# Mutating a minibinder against a PPC domain-containing protein

Our target is a PPC domain-containing protein from Bilateria.

Target sequence: MDVVSAKSSTTETYMIRLRPGQEIKTCLENLVEKNKLQAAFVMTAVGSVTKATLRFAHDAGSSTNRIHTFEEQMEIVSLVGTLNEEAHLHISLSDKDGKVIGGHVMGDLIVFTTCEVVIGNCAGLRVTRPFDASTGFPELACNKVDE

Starting binder, 83 residues: GKKYRIRAKDPNSPEAKEAKEEALKKAEKGIDNFKESYSGRSDYEKQKKKVRGKIKQYLEKAFEYSEGLAKQVLKKVDEKLAQ

Modelled complex:
Amino acid sequence: MDVVSAKSSTTETYMIRLRPGQEIKTCLENLVEKNKLQAAFVMTAVGSVTKATLRFAHDAGSSTNRIHTFEEQMEIVSLVGTLNEEAHLHISLSDKDGKVIGGHVMGDLIVFTTCEVVIGNCAGLRVTRPFDASTGFPELACNKVDE
Amino acid sequence: GKKYRIRAKDPNSPEAKEAKEEALKKAEKGIDNFKESYSGRSDYEKQKKKVRGKIKQYLEKAFEYSEGLAKQVLKKVDEKLAQ
């Protein structure tokens, strides 16, 4: 059995608004650090950006990651992810024609007018991301704090 | 995660050599993934330090019975990261 799981009985929530020019990923990481959150995640987000740098999916066996920077006004359709030990975020953005594009957030998510975010934290849990030799990436591990 | 149960008495045995090669191959996969994700980015050096730390922890757990072998593989990891 290789399912990584830990139970939390309480979710703490934070309601924030990000302002024009702020970078979403960095702001969320700073919130996590400032409030010492150990198992945080994005519950919901709404807003708009003027810039985004995303990584798209790649073919199995490919050595090339597909990283693109978009510099245009876009609506945030969805922002999901976990925030420990660093933000691991996927976003969907719609352009002026309503065409949706999304991917793994590398950064440069610059707020256009506003971004309202609700953050949850699984109280009593601690998330880390040890290197997983089977995937070649740092992957989520979760344990109860003080157990 | 796989742990290699090799005593330090014979760090050059066929068993020790095979374990080092396997662990290095897995670590190199992680280095390649890192370079594909972060090459050319402004936070490259910060992210390199982080991935190195995570690979080091993997090697220490994998070779918990032979710290010398973990250090030998980590040296090769550092060489590849410098490329």
């Amino acid at each position: 059995m290789d399912v990584v799981s830990a139970k939390s009985s309480t979710t703490e929530t934070y309601m924030i608004r990000l302002r024009p020019g702020q970078e979403i990923k960095t702001c969320l990481e700073n919130l996590v650090e400032k409030n010492k959150l150990q198992a945080a995640f994005v519950m919901t987000a709404v807003g708009s950006v003027t810039k985004a740098t995303l990584r798209f999916a790649h073919d199995a066996g490919s050595s090339t990651n597909r990283i693109h920077t978009f510099e245009e006004q876009m609506e945030i359709v969805s922002l999901v992810g976990t925030l420990n030990e660093e933000a691991h975020l996927h976003i969907s953005l719609s352009d002026k024609d309503g065409k949706v594009i999304g991917g793994h957030v590398m950064g440069d998510l610059i707020v256009f007018t506003t971004c309202e975010v609700v953050i949850g934290n699984c109280a009593g849990l601690r998330v880390t991301r040890p290197f997983d030799a089977s995937t070649g990436f740092p992957e989520l591990a979760c344990n109860k704090v003080d157990e | 995660g796989k742990k290699y149960r090799i005593r330090a008495k014979d760090p050059n045995s066929p068993e020790a050599k095979e374990a080092k090669e396997e662990a290095l191959k897995k670590a190199e996969k992680g280095i390649d993934n890192f370079k594909e994700s972060y090459s050319g980015r402004s936070d490259y050096e910060k992210q390199k330090k982080k991935v190195r730390g995570k690979i080091k922890q993997y090697l220490e757990k994998a070779f918990e019975y032979s710290e010398g072998l973990a250090k030998q593989v980590l040296k090769k990891v550092d060489e590849k990261l410098a490329q």

Every structure and binding outcome here is a computed prediction, with no experiment behind it.

## Arg41→Glu

We begin with Arg41→Glu, which is predicted to weaken binding. In a binder loop, Arg41 lies against the target's Met106 and hydrogen-bonds to its backbone. Glutamate exchanges both for contact with target Ile67, and its negative charge may suit this spot poorly. The starting sequence remains our working design, the one we mutate and compare against.

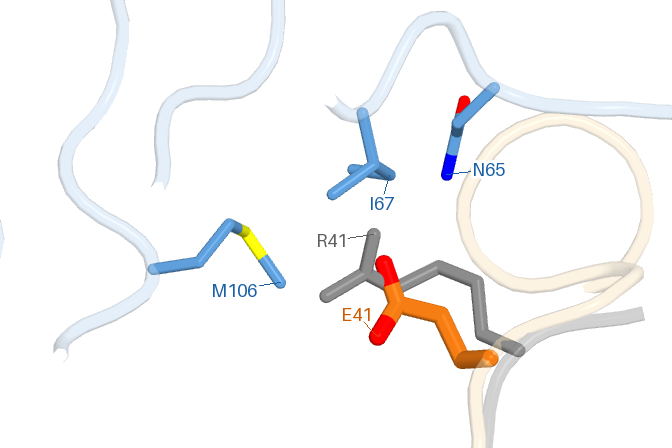
Arg41→Glu near target Asn65, Ile67 and Met106, with the old binder overlaid on the new pose, the old side chain gray, the new orange and target residues blue. In every panel, a dashed line is a polar contact in that particular model; the discussion ignores those that don't recur across predictions.

## Glu36→Ser

Glu36→Ser leaves predicted binding about the same. On the binder's first helix, serine gives up glutamate's packing against target Ser63 and Asn65 but preserves the backbone hydrogen bond to Asn65. That packing seems dispensable, and the working design stands.

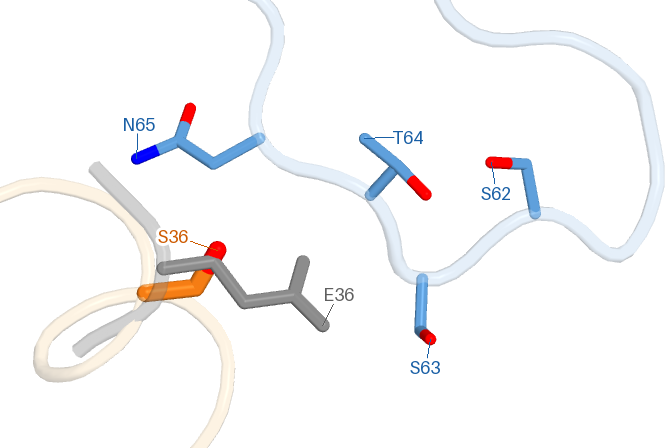
Glu36→Ser beside target Ser62, Ser63, Thr64 and Asn65.

## Lys26→Leu + Glu36→Arg

With Lys26→Leu + Glu36→Arg, the binder is far less likely to bind, by the model. These first-helix positions originally meet target Ala133 and Ser63/Asn65, respectively. The variant cannot be placed reliably, so contacts cannot tell us which mutation is responsible. We keep neither.

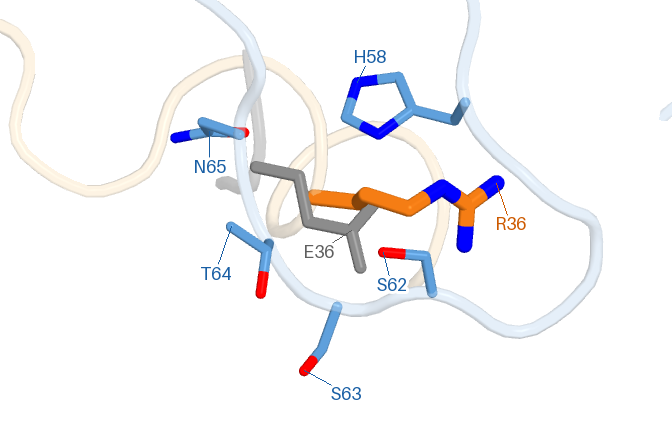
Glu36→Arg with target His58 and Ser62 through Asn65.

## Ser37→Asp

Ser37→Asp is predicted to strengthen binding. Serine, on the first helix, hydrogen-bonds to Arg55 on a target strand. Aspartate makes that a salt bridge, and pairing opposite charges is the likely benefit. This becomes the working design.

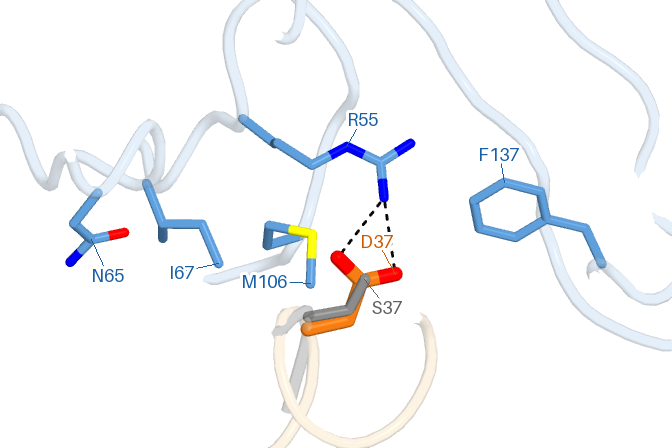
Ser37→Asp with target Arg55 and nearby Asn65, Ile67, Met106 and Phe137.

## Glu36→Ser alongside Asp37

In this background, Glu36→Ser again makes little difference to predicted binding. Glutamate now only grazes target Ile67, and serine only brushes Ser63 and Ile67, so little is at stake. Elsewhere, binder Lys29 gains a hydrogen bond to the target's Ser134 backbone, while binder Lys54 leaves target Pro138. Glu36 stays.

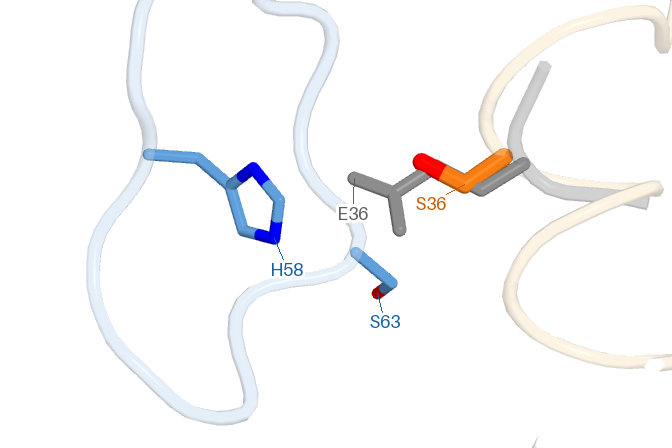
Glu36→Ser near target His58 and Ser63.

## Arg41→Trp + Lys54→Leu

The variant Arg41→Trp + Lys54→Leu is predicted to bind more tightly. Arg41 by now scarcely reaches target Met106, whereas tryptophan spreads across Thr53, Met106 and Gly107. On the binder's second helix, leucine retains contact with target Pro138 but surrenders lysine's salt bridge to Glu85 and its contacts with Arg129. Binder Asp37 also gains a backbone hydrogen bond to target Arg55.

Nonpolar packing may outweigh the lost polar bonds, though we cannot divide the credit. Both mutations go forward.

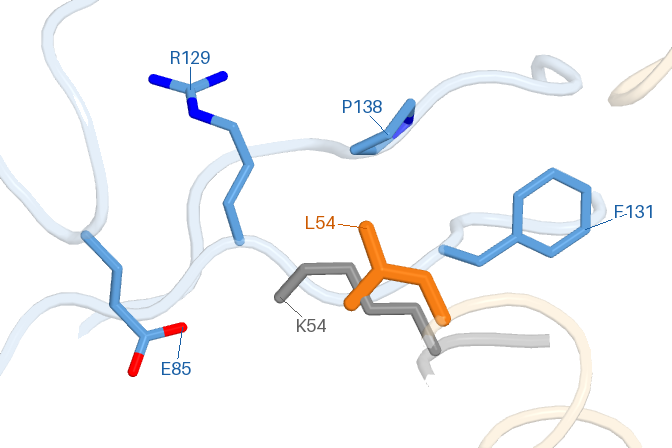
Lys54→Leu among target Glu85, Arg129, Phe131 and Pro138.

## Asp37→Trp + Gly40→Leu

Asp37→Trp + Gly40→Leu is predicted to weaken binding sharply. Tryptophan rests against target Arg55, His104 and Phe137, but aspartate's salt bridges to Arg55 and Arg66 are gone. In the binder loop, glycine skims target Ile67, and leucine finds no lasting partner. Lost charge pairing or reduced loop flexibility could be responsible, and we discard both mutations.

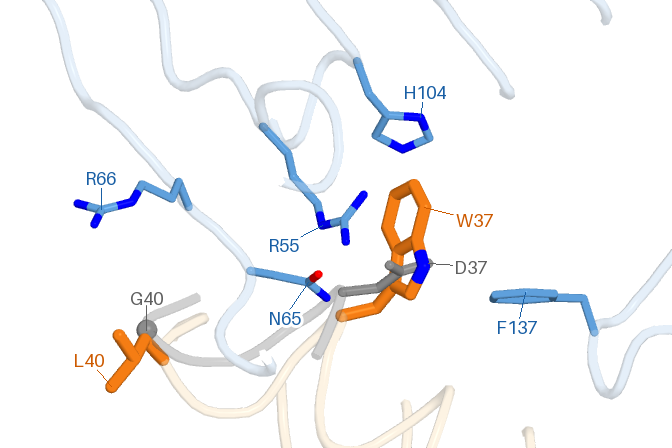
Asp37→Trp + Gly40→Leu with target Arg55, Asn65, Arg66, His104 and Phe137.

## Glu36→Ser + Val51→Ile

For Glu36→Ser + Val51→Ile, the model predicts tighter binding. Serine trades glutamate's current hydrogen bond and packing with target His58 for backbone and side-chain hydrogen bonds to Arg66. On the second helix, valine has no consistent target contact, while isoleucine, one carbon larger, reaches Pro138.

It is tempting to credit isoleucine, since serine alone was neutral earlier, but serine's partners have changed too. The pair joins the working design.

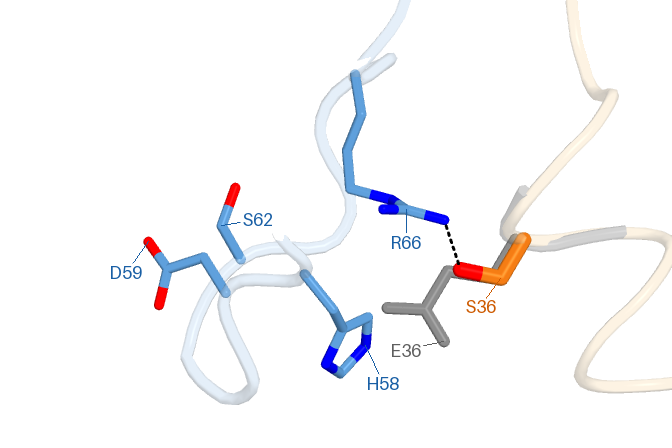
Glu36→Ser with target His58, Asp59, Ser62 and Arg66.

## Asn33→Ala + Tyr58→Ile

Asn33→Ala + Tyr58→Ile makes binding much less likely, by the model. Asn33, on the first helix, hydrogen-bonds to the target's Gly136 backbone and lies against Phe137. Tyr58, on the second, covers target Phe131 and Ala133. No trustworthy complex emerges, perhaps because both helices lose a hold on the same target loop. We retain the original residues.

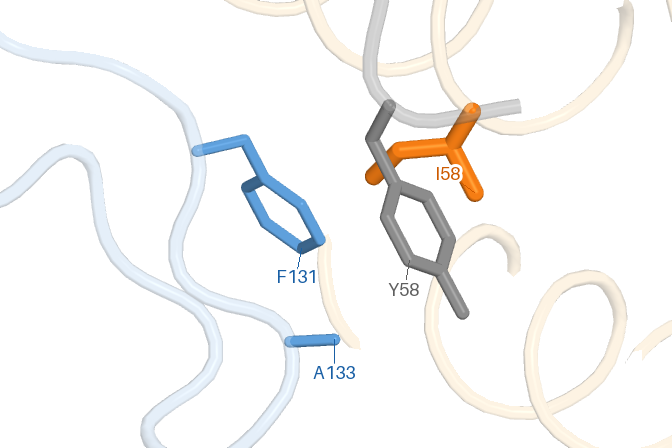
Tyr58→Ile by target Phe131 and Ala133, with the variant overlaid on the earlier pose.

## Asn33→Tyr + Leu54→Ala

The binder carrying Asn33→Tyr + Leu54→Ala is predicted to bind far more weakly. Tyrosine touches target Gly136 and Phe137 without asparagine's hydrogen bond. Alanine loses Pro138 and hardly reaches Phe131, although binder Ile51 now meets that ring. Either loss could matter, and the working design is unchanged.

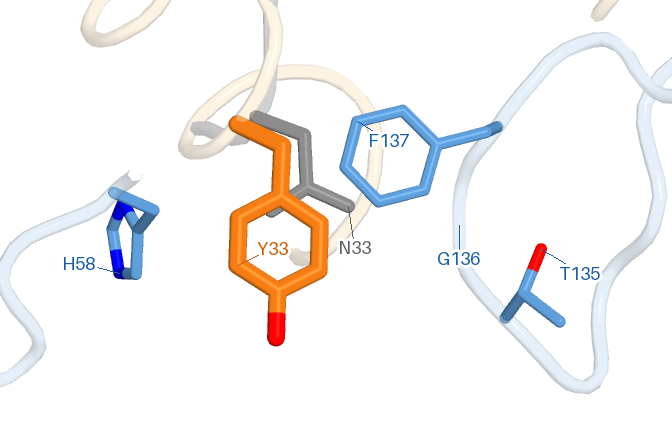
Asn33→Tyr near target His58, Thr135, Gly136 and Phe137.

## Ser39→Leu + Leu54→Ile

Ser39→Leu + Leu54→Ile is predicted to weaken binding. Binder loop position 39 goes from grazing target Ile67 to leaning on Asn65, and Ile54 adds target Phe131 to Pro138. These added contacts do not explain the decline. Isoleucine is generally less comfortable in a helix than leucine, but that is only a possibility here. Neither is kept.

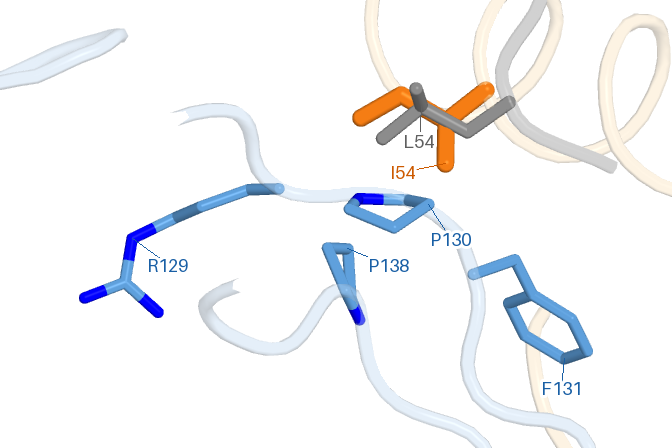
Leu54→Ile against target Arg129, Pro130, Phe131 and Pro138.

## Asn33→Asp + Tyr38→Phe

By the model, the Asn33→Asp + Tyr38→Phe variant is much less likely to bind. Its position on the target is uncertain. Aspartate lacks the amide hydrogens asparagine can donate to the target's Gly136 backbone, which offers one explanation. But binder Tyr38, which sits against target Met106, also loses its hydroxyl. We set both aside.

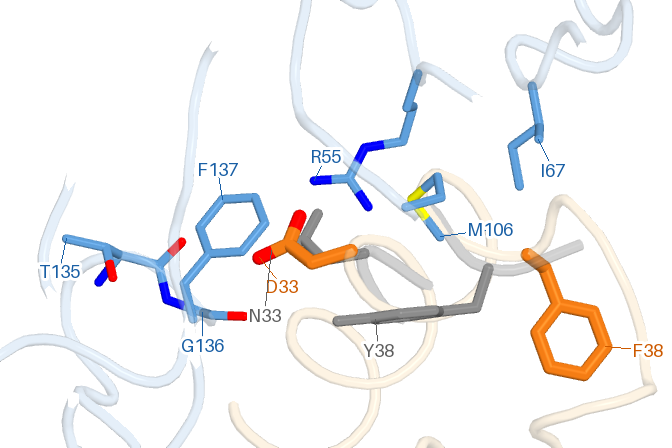
Asn33→Asp + Tyr38→Phe overlaid on the earlier pose, near target Arg55, Ile67, Met106 and Thr135 through Phe137.

## Gly40→Val + Leu54→Asp

Gly40→Val + Leu54→Asp is predicted to weaken binding greatly. Again we have no dependable arrangement to inspect. Aspartate puts a charge where leucine meets the target's nonpolar Pro138, and valine may restrict the binder loop near target Ile67. The working design stays.

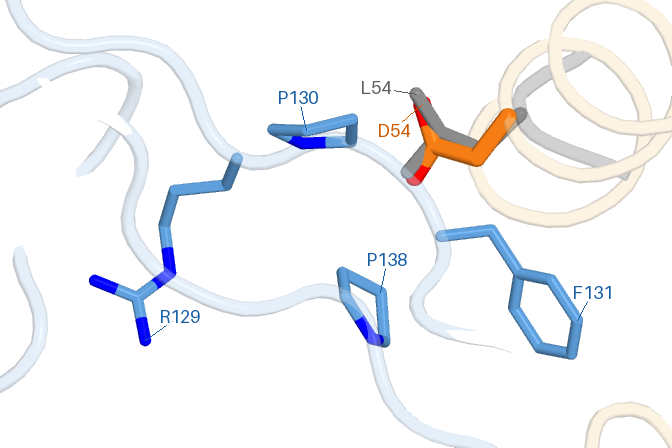
Leu54→Asp with target Arg129, Pro130, Phe131 and Pro138.

## Asp37→Phe + Ile55→Phe

With Asp37→Phe + Ile55→Phe, the binder is predicted to bind much more weakly. Phe37 contacts target Arg55, His104, Met106 and Phe137 but cannot form salt bridges. On the second helix, Phe55 adds target Ala133 to isoleucine's contact with Phe131.

Notice that the whole binder shifts: its Asn33 loses the Gly136 hydrogen bond and Phe137 contact, and its Tyr38 leaves Met106. The rings seem to gain surface at the expense of established interactions, and we drop them.

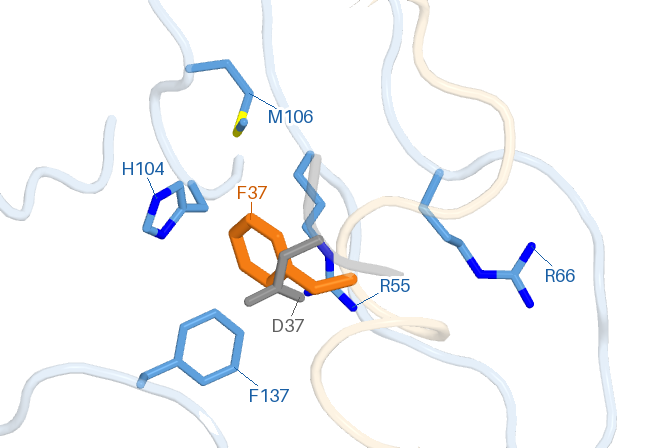
Asp37→Phe among target Arg55, Arg66, His104, Met106 and Phe137.

## Gly30→Ala

Gly30→Ala is predicted to weaken binding severely. This first-helix glycine lightly touches target Phe131 and Gly136. Alanine's methyl presses against Phe131, and binder Ile55 loses its contact with that ring. The target probably needs the space glycine leaves, so glycine stays.

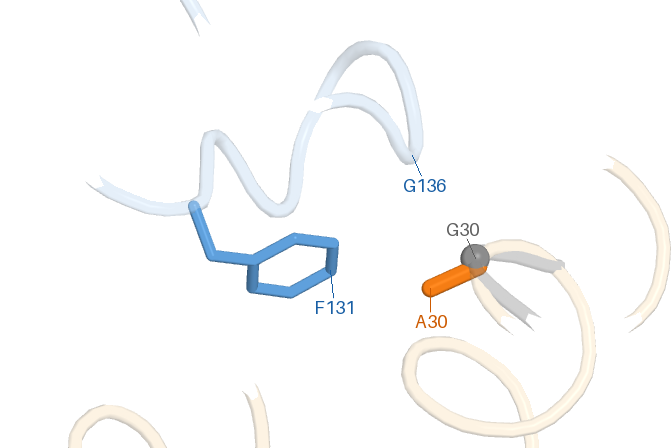
Gly30→Ala beside target Phe131 and Gly136.

## Leu54→Phe

The Leu54→Phe variant is predicted to bind more weakly. The ring keeps target Pro138 and adds Arg129, while binder Ile51 picks up target Phe131. The contacts give no clear reason for the loss, though leucine may simply fit better. We keep it.

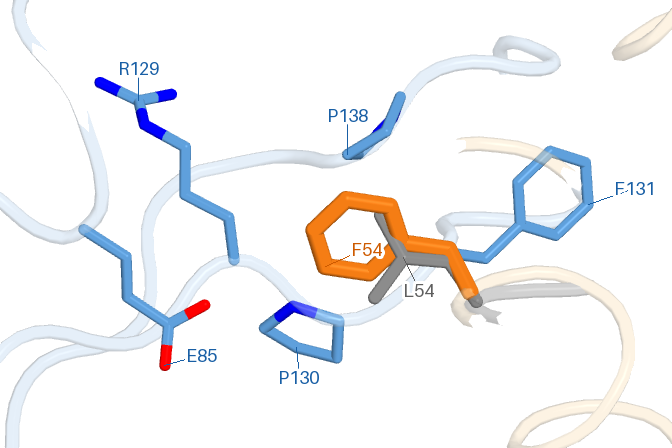
Leu54→Phe with target Glu85, Arg129, Pro130, Phe131 and Pro138.

## Lys26→Pro + Trp41→Ser

Lys26→Pro + Trp41→Ser is predicted to bind about as well as the working design. Proline preserves the contact with target Ala133. Serine gives up tryptophan's broad patch and only brushes target Ile67 and Met106, while binder Ile51 gains target Phe131. Tryptophan may therefore be dispensable, unless the other changes compensate. We adopt neither mutation.

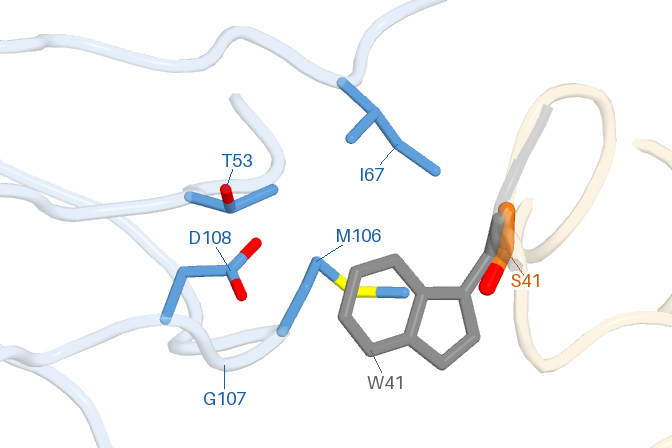
Trp41→Ser near target Thr53, Ile67, Met106, Gly107 and Asp108.

## What this target wants

The best design carries Glu36→Ser + Ser37→Asp + Arg41→Trp + Val51→Ile + Lys54→Leu. It is predicted to bind far more tightly than the start, with a confidently modelled interface.

Final binder: GKKYRIRAKDPNSPEAKEAKEEALKKAEKGIDNFKSDYSGWSDYEKQKKKIRGLIKQYLEKAFEYSEGLAKQVLKKVDEKLAQ

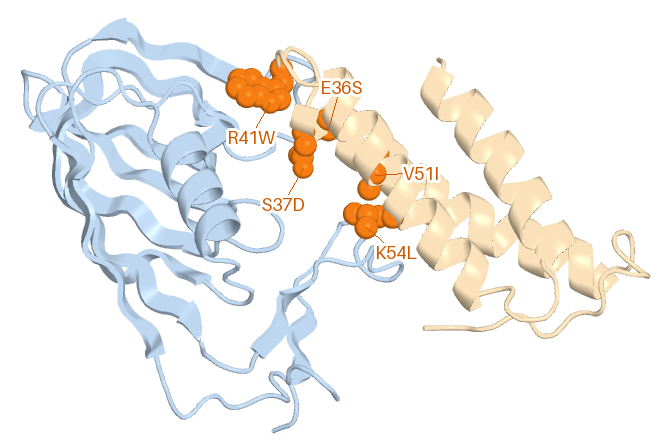
The final complex, with the target pale blue, the binder pale orange and side chains that differ from the start as orange spheres.

Facing the target's Arg55 and Arg66, the predictions favor aspartate at binder position 37, with Ser36 adding hydrogen bonds. Along the target loop from Phe131 to Pro138, they favor leaving room at binder Gly30, a hydrogen-bonding amide at Asn33, and medium-sized nonpolar side chains at Ile51, Leu54 and Ile55, flanked by aromatic Tyr58. Binder Tyr38 and Trp41 cover target Met106, though the tryptophan appears replaceable, and binder Lys50 pairs with target Glu86. Much of this rests on paired mutations, and Lys50 is untested.

Single mutations argue against even a methyl at binder position 30, glutamate at 41 and phenylalanine at 54. Paired ones caution against replacing Asn33, putting rings at 37 or enlarging Gly40. Above all, the predictions favor preserving charge pairs and close fit around these anchors over simply adding contact.